# Mutations at the interface of an antibody Fv and a ribonuclease P protein

Target, the ribonuclease P protein component of a Rhodospirillaceae bacterium: MPQTALISVLKKRSEFTAVSAVRKRFVTPGFIMQIAPRDPSLTPPIAYGLTTSKKMVSNLAVDRNRARRRLRALVQEYLPALGAPHTNYVFLARKEILSLPHATLRQDLEKAIQRLKL

Starting Fv: VH: EVQLVESGGGLVQPGGSLRLSCAASGFTISNSYMHWVRQAPGKGLEWVGAIDLYSGSTNYADSVKGRFTISADTSKNTAYLQMNSLRAEDTAVYYCARQNGMVSKRGLDYWGQGTLVTVSS VL: DIQMTQSPSSLSASVGDRVTITCRASQVIGLALAWYQQKPGKAPKLLIYAAKFLASGVPSRFSGSGSGTDFTLTISSLQPEDFATYYCQQYYSYPWTFGQGTKVEIK

Modelled complex:
């Protein structure tokens, strides 16, 4: 049953555009994290989206897929435990995510989630 | 300083009702989740339910669903637990506790002192 | 519902001992685990959130570790004020659930 999930996934382009429009972001070497208020009627109260563009990551699909996998794993580990309620998160992968140590990415995400506020 | 003060506990017969209050000071409850947690004498902690003051959404443990109702009055900065159809197994100290709703999740960071509810014939 | 199982149920230790308490979740909860300390007649106090982060004002002798289903609370050098009951609690999904508790007593 799907009731155990604490976070959902943003799917629509309009949702990504709305988050970007708030202009609240935290930049790290491997990714950029953006946040926006989430409609309080939506369940679960936390959602995220991932962006792995050709411009920011690579023209190669295999690289973009790997960047997405690395970023998803990080987000799914941290966001259910530390994410702020009633918040939409968007993570934009940067090419450096393909080569950075996992410990560095974890440390950067911890800072981003705990420091960036609406 | 953040404080939570429960009140309204006492002795009640099975099938009876009781309303507990949780008065908050040092923060505004409207930007938080307020939780109720109970502890039967000599036993462990049991989560009862929560209200999300931002959305108004509530959630309950199965053991109390349909009998207990969590509400709040933001003008009084107070949360409530309405307990109906009380049973002997509801006998416990009832705590209210805060989950901060404005920042990164941090568990239940402030707790009241508790109020005792005894359900006995 | 997610069941939380603590081990041991109780232990006796001396001041200065290293104490380890474990907690297992019946399903994966990631890092969404908190630890609480409760002294007799008092409300619980938050020690650790997200499995490993110290709450404000908690002494550094307390530490937490683990992810997924298996979690550990460690007291590196037990102090007289640490004799209490300790609870783990998952906040991954409703209903939130606590472990049954671990009572730490003076030897």
């Amino acid at each position: 049953m799907p009731q155990t999930a604490l976070i959902s996934v943003l799917k629509k382009r309009s949702e990504f555009t709305a988050v970007s429009a708030v202009r609240k972001r935290f930049v790290t070497p491997g990714f950029i994290m953006q946040i926006a208020p989430r409609d309080p009627s939506l369940t679960p109260p936390i959602a995220y989206g991932l962006t792995t563009s050709k411009k920011m990551v690579s023209n190669l699909a295999v690289d973009r897929n790997r960047a997405r996998r690395r970023l998803r794993a990080l987000v799914q580990e941290y966001l259910p435990a530390l994410g702020a309620p009633h918040t939409n998160y968007v993570f934009l992968a940067r090419k450096e995510i393909l080569s950075l140590p996992h410990a560095t990415l974890r440390q950067d995400l911890e800072k981003a989630i705990q420091r960036l506020k609406l | 300083e953040v404080q939570l003060v429960e009140s309204g506990g006492g002795l009640v017969q099975p099938g009876g009702s009781l309303r507990l209050s949780c008065a908050a000071s040092g923060f505004t409850i409207s930007n938080s989740y307020m939780h109720w947690v109970r502890q039967a004498p000599g036993k462990g902690l049991e989560w009862v339910g929560a209200i999300d003051l931002y959305s108004g959404s509530t959630n309950y443990a199965d053991s109390v669903k349909g009998r207990f109702t969590i509400s709040a009055d933001t003008s009084k900065n107070t949360a409530y637990l309405q307990m109906n159809s009380l049973r002997a197994e509801d006998t416990a100290v009832y705590y209210c506790a805060r989950q901060n709703g404005m920042v990164s999740k941090r568990g239940l960071d402030y707790w009241g002192q508790g109020t005792l509810v005894t359900v006995s014939s | 519902d997610i069941q939380m199982t603590q081990s041991p149920s109780s232990l006796s230790a001396s001041v200065g001992d290293r104490v380890t308490i474990t907690c297992r979740a019946s399903q994966v909860i990631g890092l969404a685990l908190a630890w609480y300390q409760q002294k007799p007649g008092k409300a619980p106090k938050l020690l650790i959130y997200a499995a490993k982060f110290l709450a404000s004002g908690v002494p550094s002798r307390f530490s937490g570790s683990g992810s997924g289903t298996d979690f550990t609370l460690t007291i590196s050098s037990l102090q007289p004020e640490d004799f209490a009951t300790y609870y783990c609690q998952q906040y991954y999904s409703y209903p939130w659930t606590f472990g049954q508790g671990t009572k730490v007593e003076i030897k």

Heavy-chain (HC) and light-chain (LC) residues are numbered sequentially along each chain; residues without a prefix belong to the target. The LC meets the helical stretch from E77 to L82, nearby E110, and the N-terminal residues T4 and L6. The HC covers the end of that helix and the following loop, which carries P85 and H86.

None of these antibodies was made or assayed, so every structure and outcome is a prediction. Each mutant is built on and compared with the working design, the best sequence so far.

## HC Y54->K and HC Q99->E

HC Y54, in CDR-H2, rests against H86, while HC Q99 only grazes P85. Together, the mutations give a predicted affinity that is compromised. The lysine reaches P40 and H86, but the glutamate finds no steady partner, and HC K105 loses its hydrogen bonds to the P80 and L82 backbone. That loosening may explain the decline, and the starting Fv remains the working design.

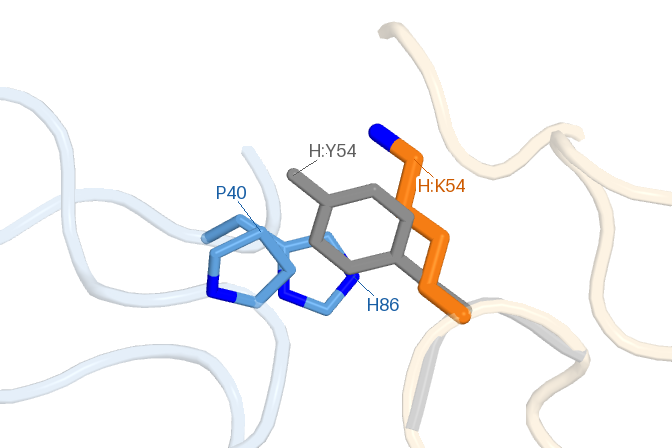
HC Y54->K beside P40 and H86, with the old binder laid onto the new pose (old side chain gray, new one orange, target residues blue). Throughout, dashed lines are the polar contacts of just the one model drawn; the text counts only contacts that most of the models share.

## LC W96->Y

LC W96, in CDR-L3, has no steady contact with the target. Versus the working design, the tyrosine mutant is probably a far weaker binder. It cannot be placed reliably on the target, a result the contacts do not explain.

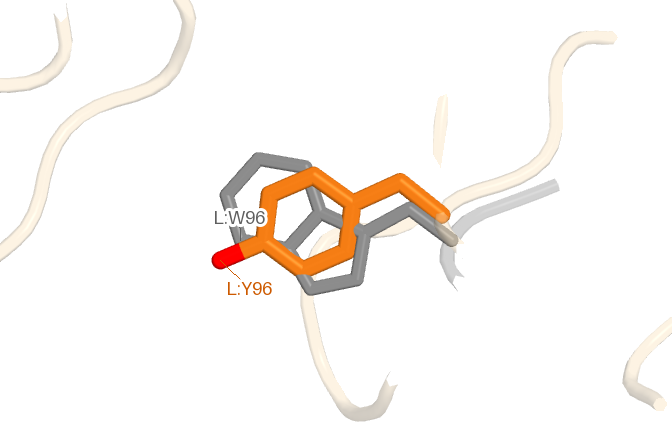
LC W96->Y, with no target residue close enough to draw.

## HC Y33->R

HC Y33, in CDR-H1, packs against P85. The model suggests that arginine leaves affinity much lower than before. No dependable complex emerges. Aromatic rings stack well on proline, and a flexible, charged chain is probably a poor substitute.

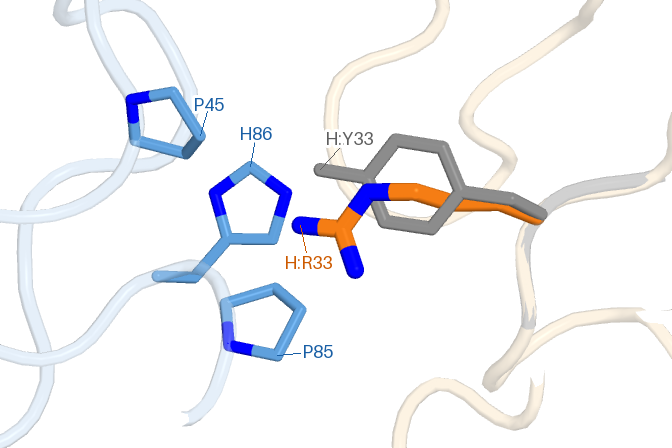
HC Y33->R near P45, P85 and H86, with the mutant laid onto the earlier pose.

## HC K105->Q and LC Y94->T

HC K105, in CDR-H3, lies against A81 and L82 and hydrogen-bonds to the backbone of P80 and L82; LC Y94 has no steady partner. Introduced together, these mutations severely compromise predicted affinity. The binding mode becomes uncertain. Glutamine may fit poorly among the largely nonpolar residues here, although the loss of the LC Y94 ring could also be responsible.

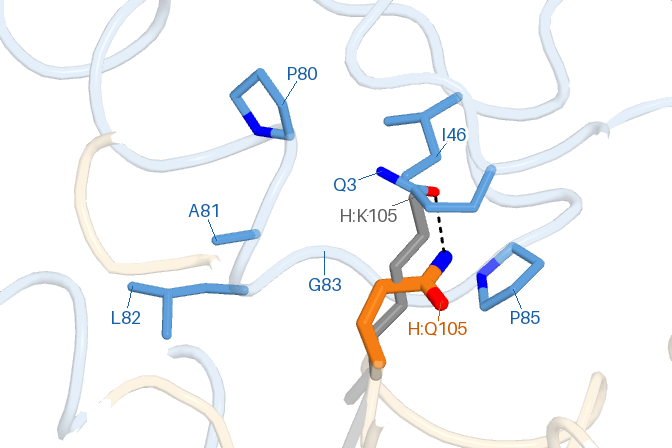
HC K105->Q with Q3, I46, P80, A81, L82, G83 and P85.

## HC D52->A

HC D52, in CDR-H2, forms a hydrogen bond with H86. The alanine mutant is probably much the weaker binder. It has no well-defined pose, and since a methyl group cannot accept a hydrogen bond, the link to the histidine appears important.

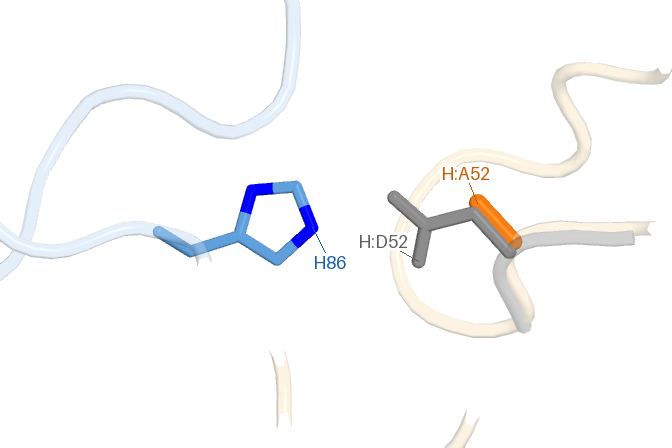
HC D52->A beside H86, with the mutant laid onto the earlier pose.

## HC S55->E and LC Y92->R

HC S55 brushes P40, and LC Y92 lies against L6 and P80. The model suggests that this pair leaves affinity far lower. The Fv no longer docks convincingly. Removing an aromatic ring from a nonpolar patch is a plausible cause, though the added glutamate may contribute.

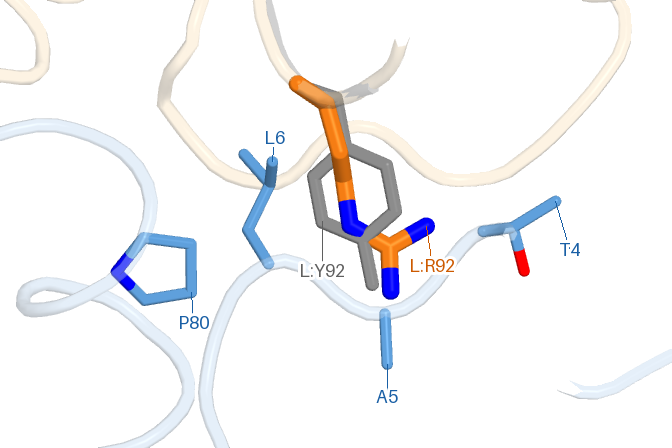
LC Y92->R near T4, A5, L6 and P80, with the mutant laid onto the earlier pose.

## HC Y33->H and LC F53->E

HC Y33 covers P85, while LC F53, in CDR-L2, packs against L82 and E110. With both replaced, computed affinity is heavily compromised. No trustworthy pose remains. Histidine offers the proline a smaller, more polar ring, and glutamate would put a like charge near E110; either could be costly.

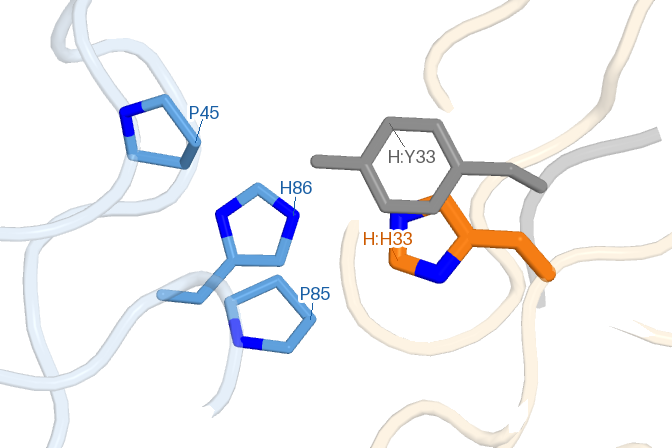
HC Y33->H with P45, P85 and H86.

## HC Y33->Q and LC Y91->I

This mutant changes the tyrosine on P85 along with LC Y91, which packs against A81 and hydrogen-bonds to its backbone. It is probably a far weaker binder than the working design. Its placement is unresolved, perhaps because both rings and a hydrogen-bonding hydroxyl disappear at once.

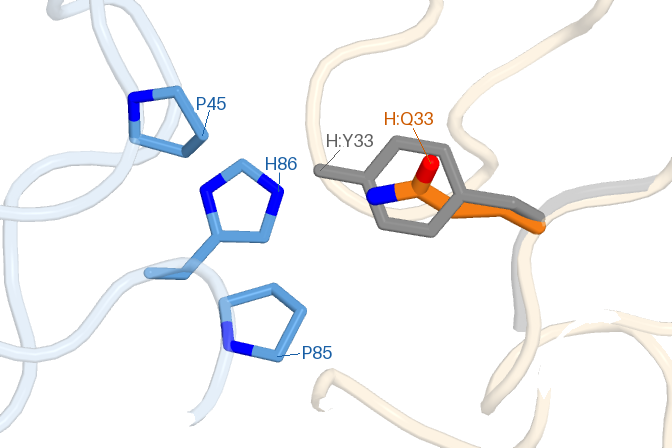
HC Y33->Q near P45, P85 and H86, with the mutant laid onto the earlier pose.

## LC A32->L

LC A32, in CDR-L1, sits directly against A81. The model suggests that leucine leaves affinity far below its previous level. No reliable complex is found. Contact between two alanines implies a close approach, which a larger side chain would probably obstruct.

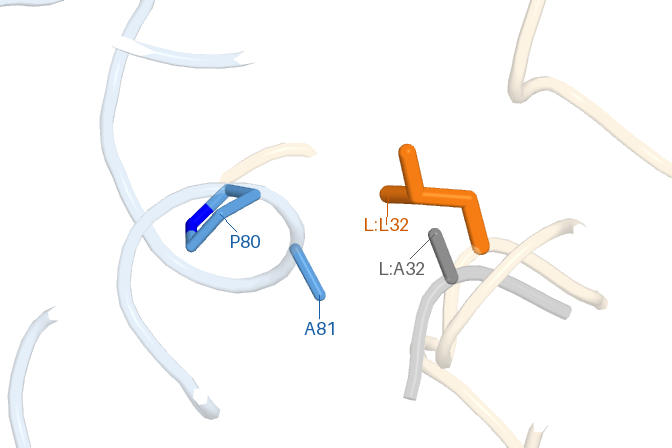
LC A32->L beside P80 and A81.

## HC K105->L and LC L31->I

HC K105 engages P80, A81 and L82 at the helix end, and LC L31 rests on E77 and Y78. Introduced into the binder, the pair gives a predicted affinity that is improved.

HC L105 gives up the lysine's contacts and instead packs among L6, I46 and P85, forming a main-chain hydrogen bond with G83. LC I31 keeps its neighbors, adds A81 and makes a main-chain hydrogen bond with E77. The unchanged LC Y94 now lies on L6 and bonds to the T4 backbone. Leucine plausibly suits this nonpolar cluster better than lysine or glutamine, but the two mutations cannot be credited separately. Both enter the working design.

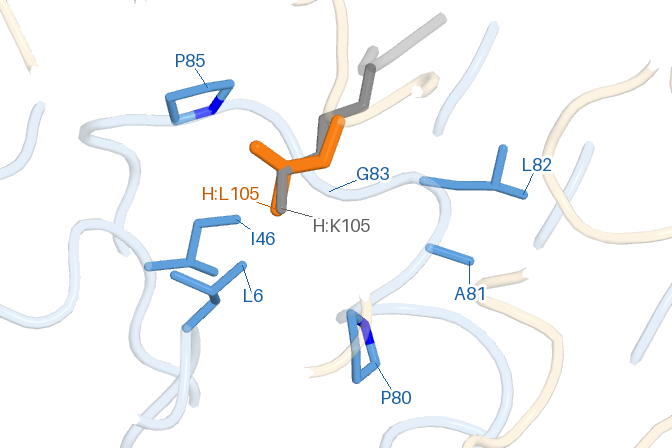
HC K105->L with L6, I46, P80, A81, L82, G83 and P85.

## LC I31->R and LC Y91->P

LC I31 now spans E77, Y78 and A81, and LC Y91 still holds the A81 backbone. Versus the new working design, this mutant is probably far weaker. It lacks a credible pose. Arginine may disturb the packing on the helix, while proline removes the hydroxyl and could distort CDR-L3.

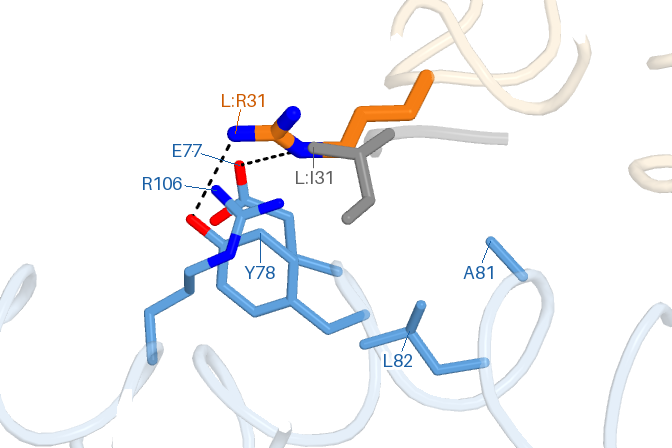
LC I31->R with E77, Y78, A81, L82 and R106.

## LC A32->E

LC A32 remains in contact with A81. The model suggests that glutamate leaves affinity much lower than before. The complex is again ill-defined, consistent with crowding as for leucine, here with the added cost of burying a charge.

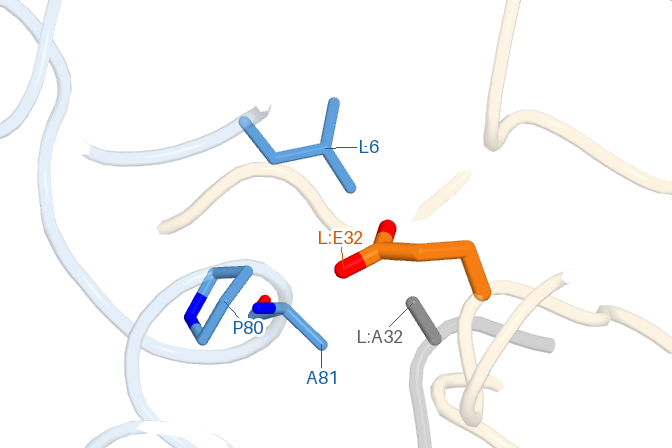
LC A32->E near L6, P80 and A81.

## HC N59->H and LC A32->Y

HC N59 makes only glancing contact with T4, while LC A32 faces A81. Together, the substitutions sharply compromise expected affinity. No convincing arrangement is obtained. The histidine's part is unknown, but the earlier mutants at LC position 32 suggest that tyrosine is too bulky.

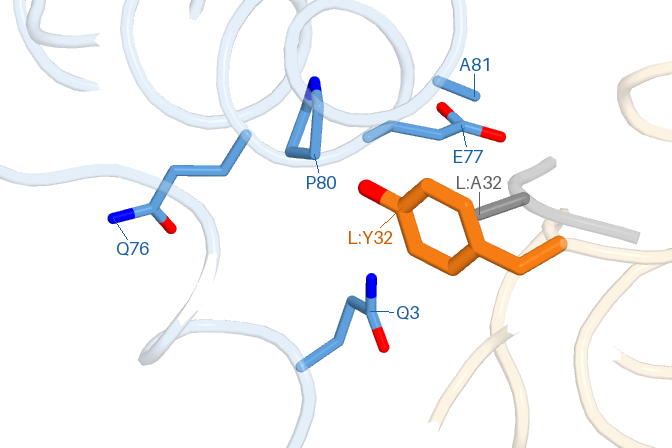
LC A32->Y with Q3, Q76, E77, P80 and A81.

## HC S104->L and LC Y91->F

HC S104 now skims the segment from L82 to P85, and LC Y91 both packs and hydrogen-bonds at A81. The double mutant is probably the weaker binder. The leucine only grazes L82, G83 and I113, and the phenylalanine keeps the packing on A81 without the hydrogen bond. HC L105 also loses its bond to G83, and LC Y49 its contact with L82. The lost hydrogen bonds likely outweigh any added nonpolar surface, though neither mutation is isolated.

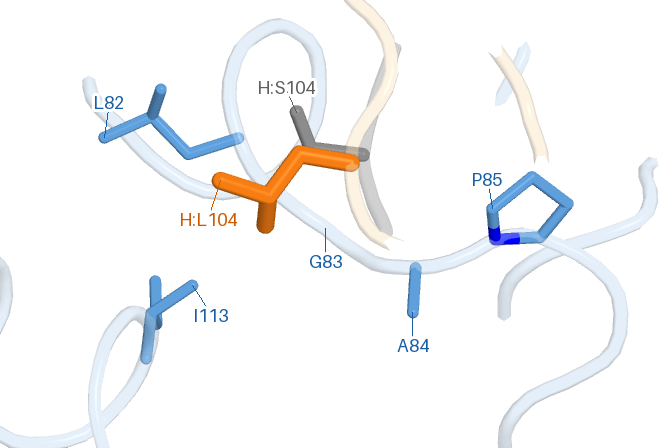
HC S104->L with L82, G83, A84, P85 and I113.

## HC D52->Y and LC Y92->E

HC D52 bonds to H86, and LC Y92 rests on P80. The model suggests that these mutations leave affinity greatly reduced. The pose becomes unreliable. As with alanine, losing the carboxylate beside H86 may suffice, and glutamate is also an unlikely partner for P80.

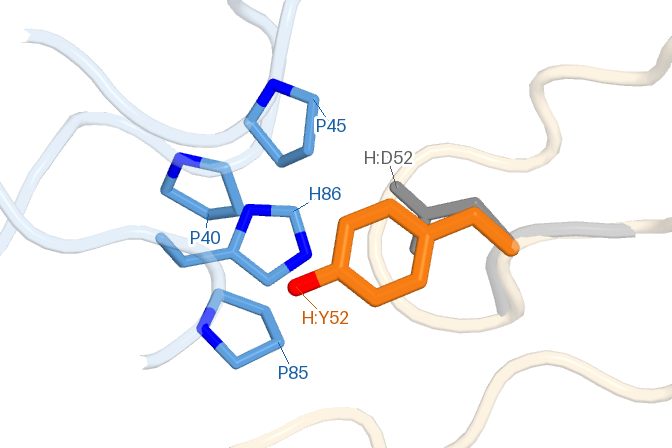
HC D52->Y near P40, P45, P85 and H86, with the mutant laid onto the earlier pose.

## LC A50->M

LC A50, in CDR-L2, packs against L82. Methionine here gives a predicted affinity that is badly compromised. The Fv finds no settled position, probably because the space beside L82 is too tight for the longer side chain.

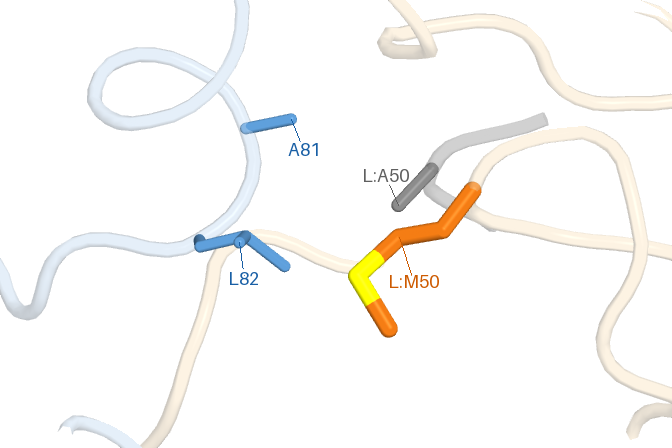
LC A50->M beside A81 and L82.

## LC W96->Y

In the present working design, LC W96 lightly touches L6. Versus that design, the tyrosine mutant is probably the stronger binder. LC Y96 packs against L6, and the mutation is kept.

The same substitution was strongly unfavorable in the starting Fv, which differs only at HC position 105 and LC position 31. With HC L105 and LC Y94 now gathered around L6, the smaller ring may complete a nonpolar cluster that was previously absent.

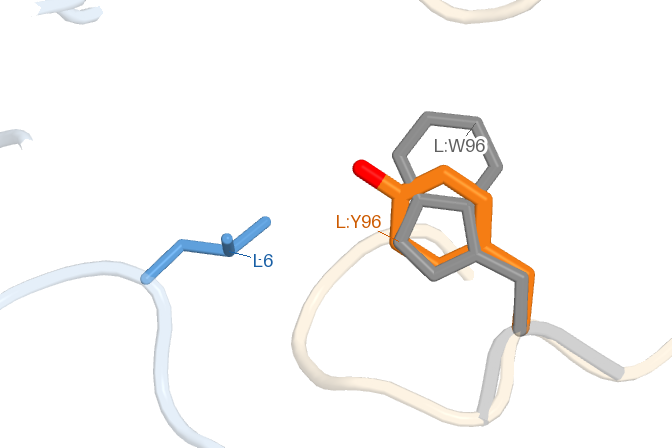
LC W96->Y beside L6.

## The resulting design and the target's preferences

The best design overall carries HC K105->L, LC L31->I and LC W96->Y. It has a confidently modelled interface and is predicted to bind far better than the starting Fv.

Final Fv: VH: EVQLVESGGGLVQPGGSLRLSCAASGFTISNSYMHWVRQAPGKGLEWVGAIDLYSGSTNYADSVKGRFTISADTSKNTAYLQMNSLRAEDTAVYYCARQNGMVSLRGLDYWGQGTLVTVSS VL: DIQMTQSPSSLSASVGDRVTITCRASQVIGIALAWYQQKPGKAPKLLIYAAKFLASGVPSRFSGSGSGTDFTLTISSLQPEDFATYYCQQYYSYPYTFGQGTKVEIK

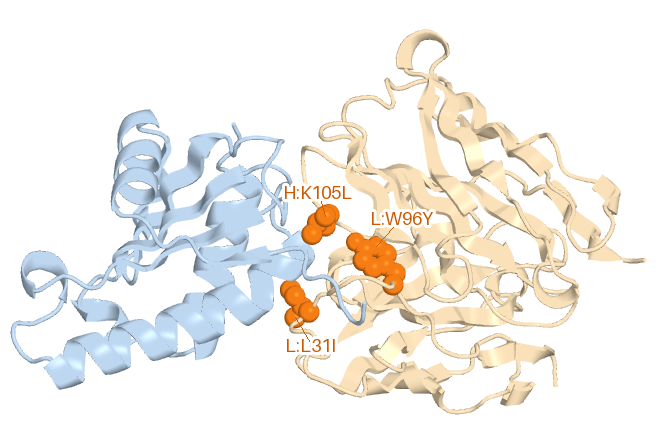
The final complex, with the target pale blue, the binder pale orange and side chains that differ from the start as orange spheres.

The predictions favor nonpolar packing around L6, I46 and P85, supplied by leucine at HC 105 and, in that setting, tyrosine at LC 96. Along the helix they favor isoleucine at LC 31, introduced together with that leucine, and alanine at LC 32 and LC 50, where A81 and L82 seem to leave little room. The loop is best served by tyrosine at HC 33 against P85 and aspartate at HC 52 bonding to H86. Evidence from paired mutations also supports keeping LC Y91 for its bond to the A81 backbone, and the rings of LC Y92 and LC F53 against P80 and E110.

The changes to avoid are added bulk at the two alanines, charge in place of the packing aromatics, and loss of the hydrogen-bonding groups at HC 52 and LC 91. As LC 96 shows, the predicted value of a side chain can reverse once the surrounding interface changes.